The target is ribosomal protein S18-alanine N-acetyltransferase from Enterococcus.

Target sequence: MKNKLTLRRYYKHEEPTCLYELAAASYGQSPWRLDQFADDLRGERSLYFVAELAETSSPVGFISCHQILDEVEITNLAVHPSWSRQGIAKALLATLFATVASGEQLTKVFLEVRMSNEKAQQLYLGRGFEEISRRKHYYENPAEDALIMCKILPKLP

Starting nanobody, numbered sequentially along the chain: QVQLVESGGGLVQAGGSLRLSCAASGFLGSLSIMAWYRQAPGKEREWVAAIRSVDGTPRYADSVKGRFTISRDNAKNTVYLQMNSLKPEDTAVYYCNVKDRGPGEPPSDYWGQGTQVTVSA

All structures and binding changes described here are computational predictions, and none has been checked by experiment.

## Mutant 1: P103V

P103V, in CDR3, is predicted to be neutral. Pro103 rests against the target's Tyr138, and valine keeps that contact while also reaching Tyr139. Either small nonpolar side chain seems to suit these rings. The starting design remains the running best.

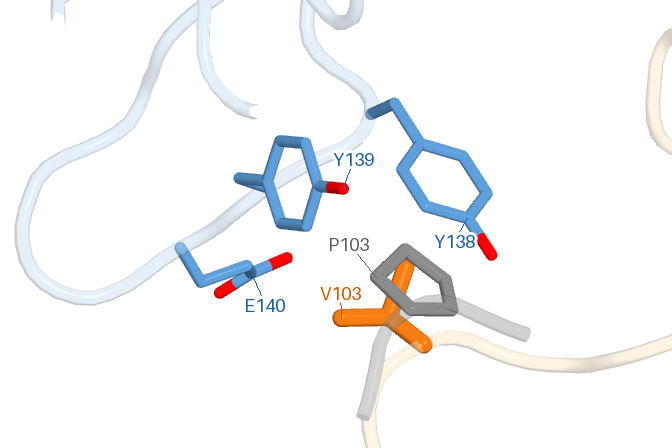
P103V near target Tyr138, Tyr139 and Glu140, with the old side chain gray, the new one orange and target residues blue. Throughout, dashed lines are the polar contacts of just the one model drawn; a bond that most other predictions lack is treated as absent in the text.

## Mutant 2: P106L

P106L, also in CDR3, is predicted to diminish binding sharply. Leucine keeps proline's contacts with target Trp32 and Gln36 and adds Asp40, but binder Tyr37 loses its hydrogen bond to target Arg45. Proline's ring restricts the backbone, so its value may lie in shaping the loop.

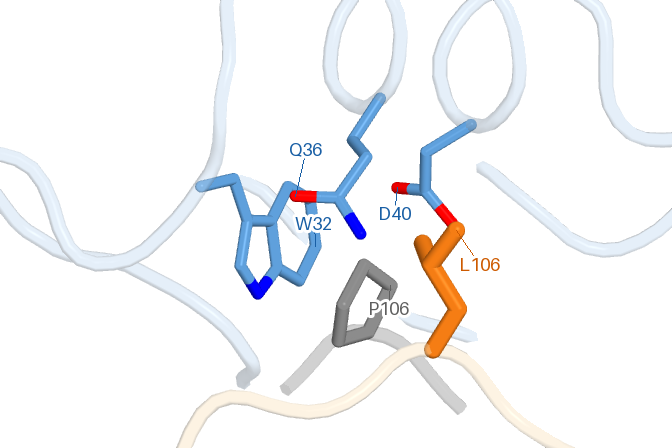
P106L beside target Trp32, Gln36 and Asp40.

## Mutant 3: G29D

G29D, in CDR1, is computed to be unfavorable. Gly29 only grazes target Arg135, and aspartate finds no lasting partner. Neighboring Ser30 also loses touch with target Ile148, suggesting a disturbed loop.

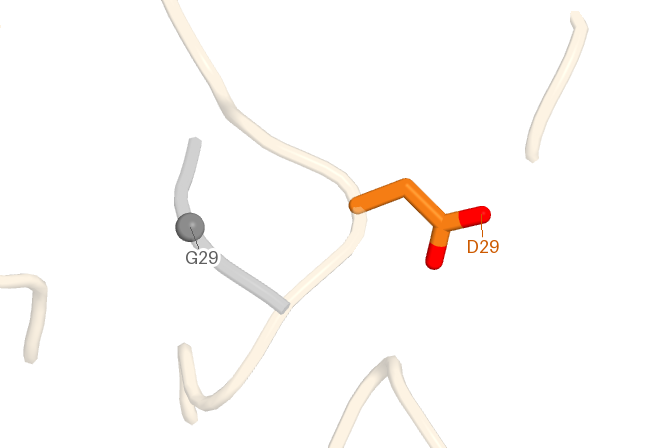
G29D, with the old binder laid onto the new pose and no target residue near enough to draw.

## Mutant 4: E105D

With E105D in CDR3, predicted binding is reduced. Glu105 hydrogen-bonds to target Gln36, whereas aspartate merely brushes Gln36 and Trp32. The charge is the same, but a side chain one carbon shorter apparently cannot make the bond.

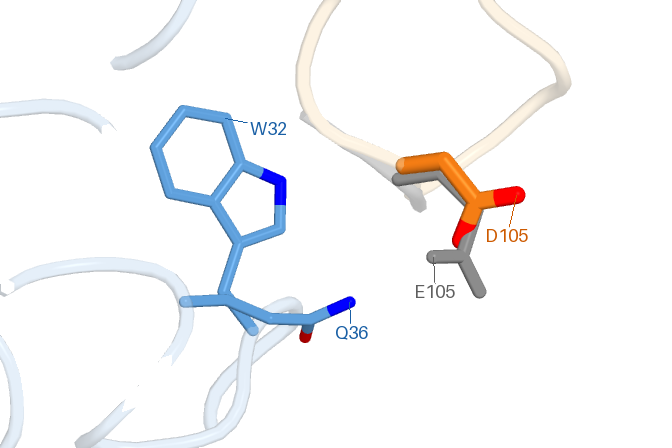
E105D beside target Trp32 and Gln36.

## Mutant 5: L31V and R52V

L31V in CDR1 and R52V in CDR2 are together predicted to be strongly deleterious. Leu31 nestles among target Glu73, Phe110, Glu112 and Ile148, while the shorter valine makes no stable contact. Arg52 lies against target Phe110 and forms salt bridges with Glu71 and Glu73; valine there only touches Glu71. Either loss could account for the result.

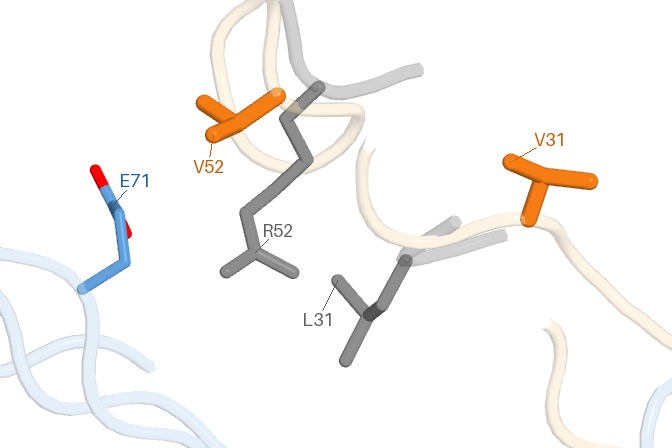
L31V and R52V with target Glu71, the old binder laid onto the new pose.

## Mutant 6: L28I and P107A

The modelled interface deteriorates with L28I in CDR1 and P107A in CDR3. Ile28 gains a backbone hydrogen bond to target Arg135, which leucine only skims. Pro107 sits against target His66 and Thr75, but alanine scarcely reaches His66. That lost packing is a plausible cause, though the pair does not separate the two effects.

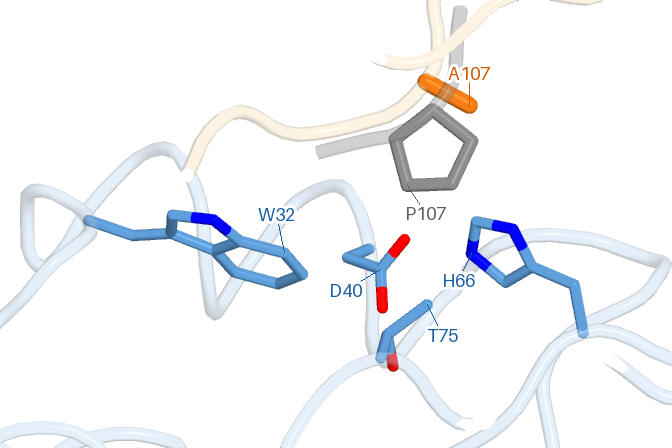
P107A with target Trp32, Asp40, His66 and Thr75.

## Mutant 7: P106D

P106D is computed to be highly unfavorable. The mutant cannot be placed reliably on the target, so its contacts are unknown. Aspartate would bring a negative charge near target Asp40, but since uncharged leucine also fares badly, losing proline's shape is the simpler shared explanation.

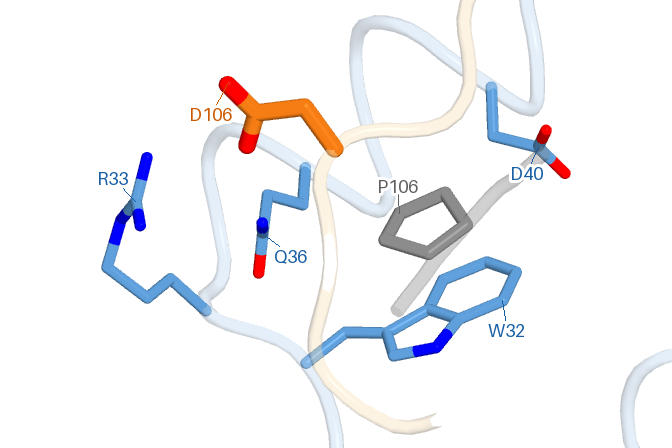
P106D laid onto the earlier design's pose, near target Trp32, Arg33, Gln36 and Asp40.

## Mutant 8: D55G

D55G, in CDR2, is predicted to boost binding. Asp55 forms a salt bridge with target Lys108 and touches Phe110, but it also sits near the like-charged Glu71. Glycine removes that repulsion and hydrogen-bonds to Lys108 through its backbone, while binder Thr57 gains a backbone hydrogen bond to Glu71. These gains appear to outweigh the lost salt bridges, both here and between binder Lys99 and target Glu73. D55G joins the running best.

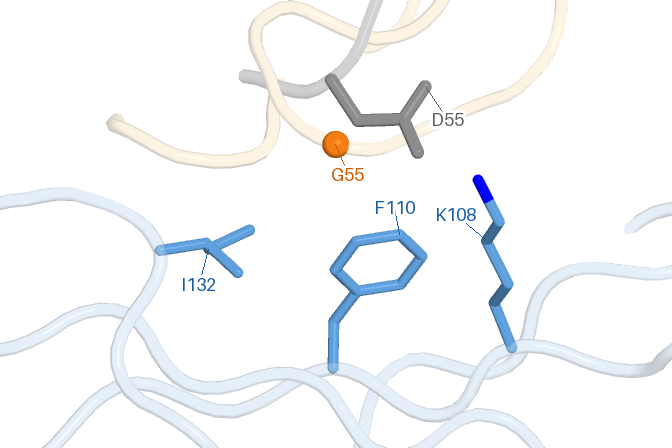
D55G with target Lys108, Phe110 and Ile132.

## Mutant 9: G29S and L31Q

Predicted binding is greatly reduced by G29S with L31Q, and no trustworthy pose emerges. In the running best, Gly29 hardly meets target Tyr138, whereas Leu31 fills a pocket formed by target Glu73, Phe110, Leu111, Glu112 and Ile148. Polar glutamine may suit that partly hydrophobic site poorly, although replacing the glycine could also contribute.

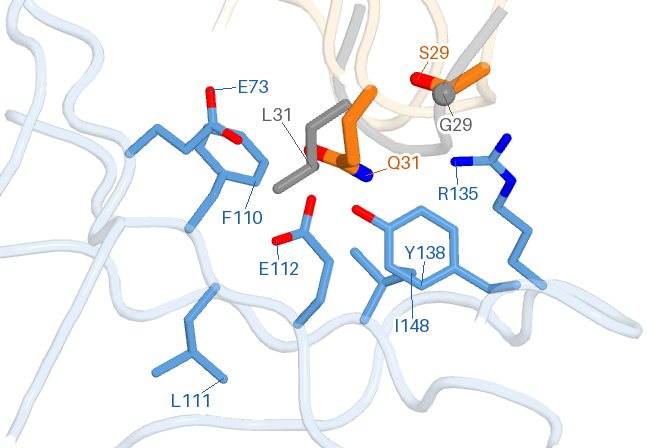
L31Q and G29S with target Glu73, Phe110, Leu111, Glu112, Arg135, Tyr138 and Ile148.

## Mutant 10: L31F and P107H

L31F with P107H is predicted to be severely deleterious. Again the binding arrangement is too uncertain to read contacts from. Both mutations put larger aromatic rings into occupied sites, Leu31's pocket and Pro107's seat on target His66 and Thr75, so crowding at either is possible.

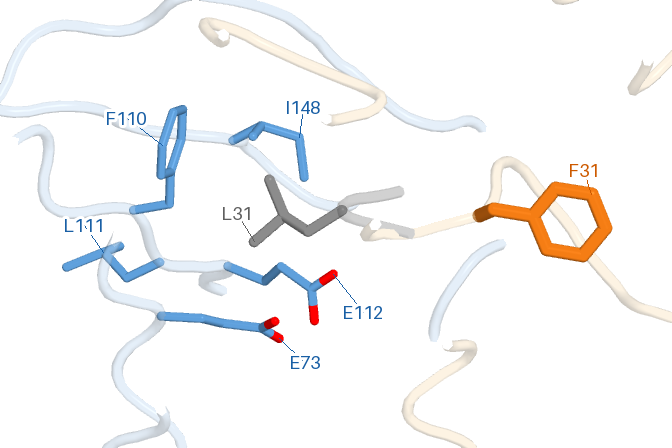
L31F laid onto the earlier design's pose, among target Glu73, Phe110, Leu111, Glu112 and Ile148.

## Mutant 11: L31Y and S53G

The modelled interface deteriorates markedly under L31Y and S53G. Tyrosine hydrogen-bonds to target Glu73 and still meets Phe110 and Ile148, but gives up leucine's contacts with Leu111 and Glu112. Position 53 makes no lasting contact either way, though glycine could loosen CDR2. The pocket seems to fit leucine best, with the caveat that Leu31 is never changed alone.

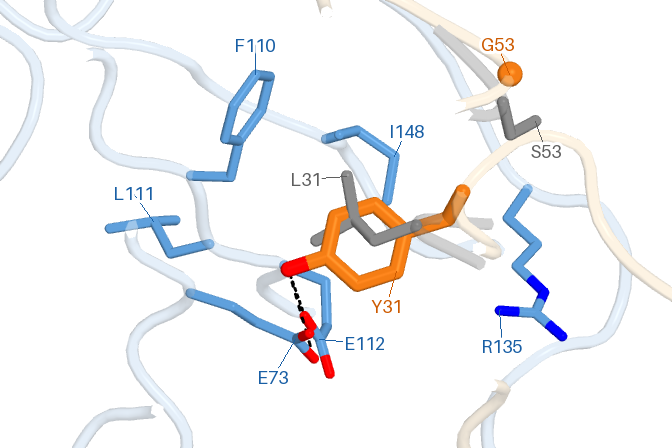
L31Y and S53G with target Glu73, Phe110, Leu111, Glu112, Arg135 and Ile148.

## Mutant 12: G104Y

G104Y, in CDR3, is predicted to be beneficial. Glycine only brushes target Pro31 and Trp32. Tyrosine lies against Pro31 and Glu140 and hydrogen-bonds to Arg114 and the Glu140 backbone. Nearby, binder Glu105 gains a backbone hydrogen bond to target Trp32, and Pro106 reaches Asp40. A ring with a polar tip seems well matched to this previously unfilled space. G104Y is carried forward alongside D55G.

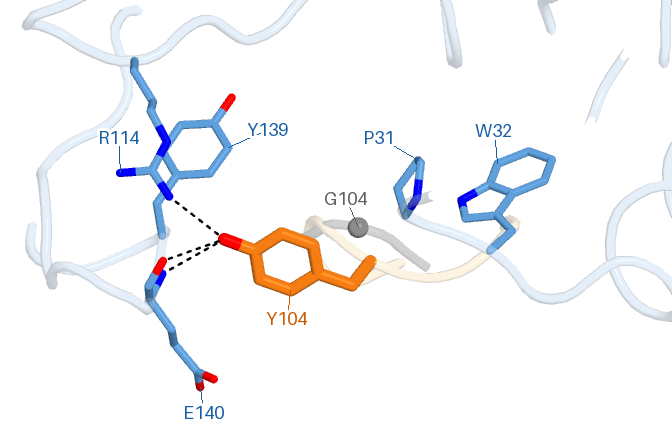
G104Y with target Pro31, Trp32, Arg114, Tyr139 and Glu140.

## Mutant 13: R101Y

R101Y, in CDR3, is predicted to diminish binding substantially. Arg101 forms salt bridges with target Glu73 and Glu112 and touches Thr75. Tyrosine contacts His66 and Glu73 and makes backbone hydrogen bonds to Arg135 and Tyr138, but it cannot offset the acidic patch's charge. Binder Leu31 also slips away from Glu73 and Phe110, which probably adds to the cost.

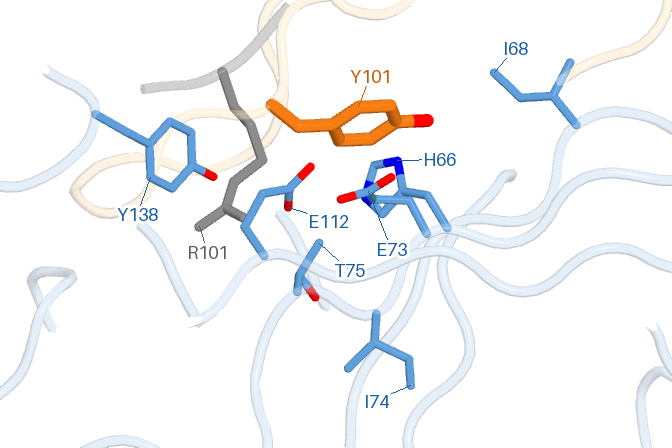
R101Y with target His66, Ile68, Glu73, Ile74, Thr75, Glu112 and Tyr138.

## Mutant 14: S30V

With S30V in CDR1, predicted binding is essentially unchanged. Valine keeps serine's contacts with target Arg135 and Ile148 and adds Glu112, while binder Val54 loses target Ser133. The serine hydroxyl appears dispensable, but the running best stays as it is.

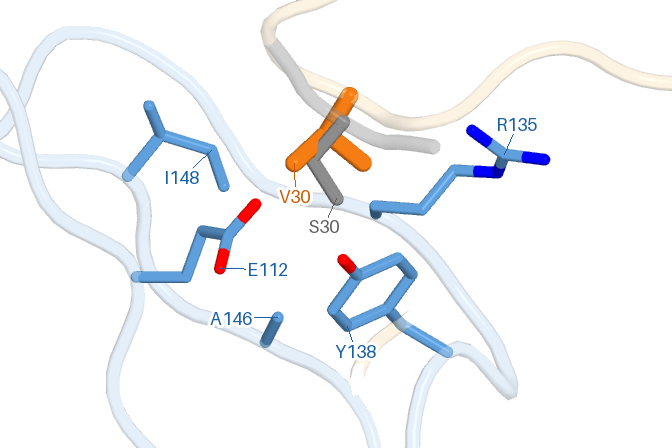
S30V with target Glu112, Arg135, Tyr138, Ala146 and Ile148.

## Mutant 15: S30A and K99H

S30A with K99H, in CDR3, is computed to be favorable. Alanine preserves serine's contacts with target Arg135 and Ile148. Lys99 touches target Ile68 but also lies against the positively charged Arg45. Histidine, usually uncharged, avoids that repulsion, keeps Ile68, and both touches and hydrogen-bonds to target His66. Binder Arg101 loses its salt bridge to Glu112. The contacts point toward histidine, but neither mutation is tested alone. Both enter the running best.

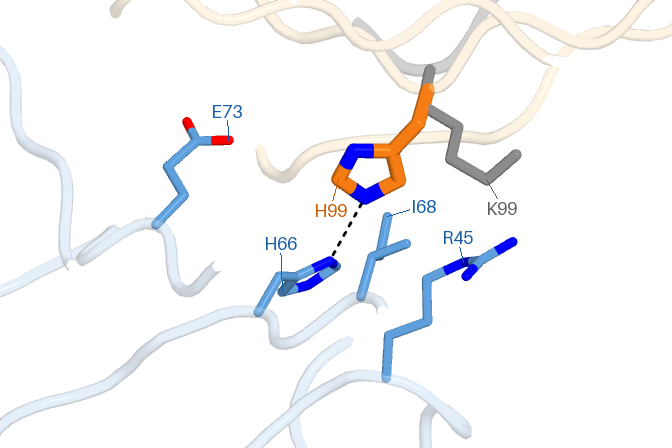
K99H with target Arg45, His66, Ile68 and Glu73.

## Mutant 16: P107L

P107L is predicted to be deleterious. Like alanine earlier, leucine loses target Thr75 and retains only a glancing contact with His66. Binder His99 also parts from His66, and Ile33 from target Ile68. Since smaller and larger replacements both lose the same packing, proline's particular shape probably matters.

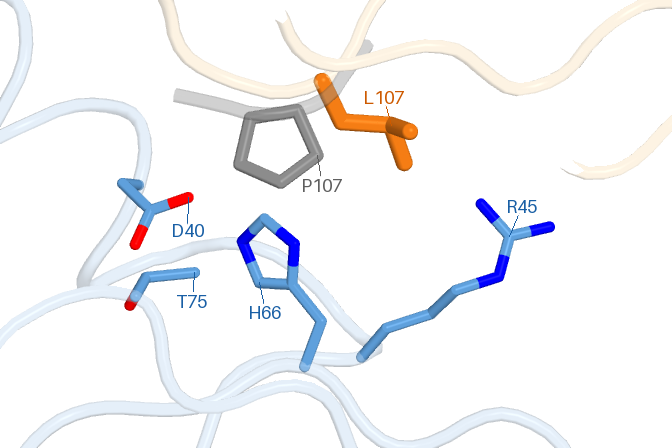
P107L with target Asp40, Arg45, His66 and Thr75.

## Mutant 17: V54L and H99D

V54L in CDR2 and H99D together are computed to be very unfavorable. Leucine keeps valine's contact with target Ser133 and adds Ile132. Aspartate retains target Ile68 and gains a salt bridge with Arg45, but loses His66. That loss, or a negative charge near target Glu73, may outweigh the new bridge, though V54L could share responsibility.

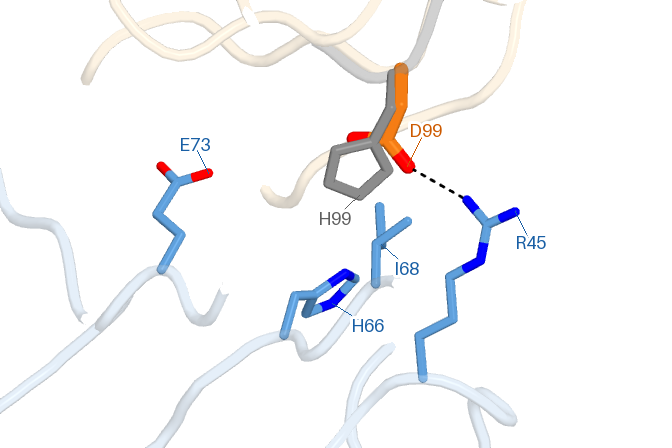
H99D with target Arg45, His66, Ile68 and Glu73.

## What the target wants

The best design overall is mutant 15, which carries S30A, D55G, K99H and G104Y. Its predicted binding is much improved over the start, and its interface is modelled with confidence.

Final sequence: QVQLVESGGGLVQAGGSLRLSCAASGFLGALSIMAWYRQAPGKEREWVAAIRSVGGTPRYADSVKGRFTISRDNAKNTVYLQMNSLKPEDTAVYYCNVHDRGPYEPPSDYWGQGTQVTVSA

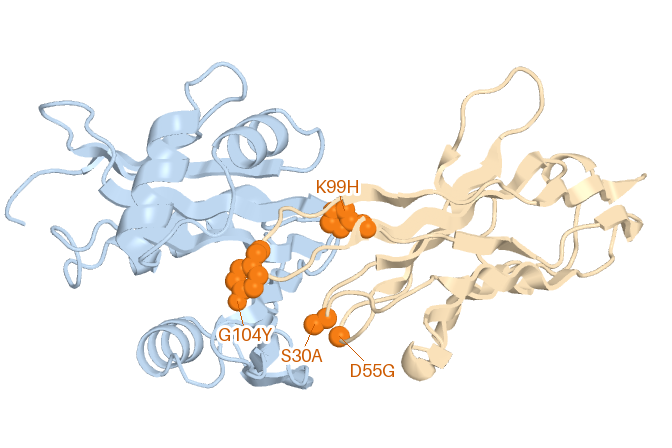
The whole final complex, with the target pale blue, the binder pale orange and side chains that differ from the start as orange spheres.

In CDR1, the predictions favor leucine at 31, in the target pocket around Phe110 and Ile148, along with glycine at 29 and a small side chain at 30. In CDR2, they favor keeping Arg52 paired with target Glu71 and Arg59 with Asp70, although Arg52 is changed only in a pair and Arg59 never. Glycine at 55 lets the backbone engage target Lys108 without placing an acid beside Glu71.

In CDR3, they favor histidine at 99 against target His66 and Ile68, and tyrosine at 104 reaching Arg114 and Glu140. Arginine is preferred to tyrosine at 101, even though it has no steady contact in the final model. Position 103 accepts proline or valine, glutamate does better than aspartate at 105, and the prolines at 106 and 107 are best retained.

The predictions argue against like charges facing each other, replacing those two prolines, or changing the size or polarity of Leu31. An added contact or salt bridge is not enough when it comes at the expense of a well-fitted side chain or the shape of a loop.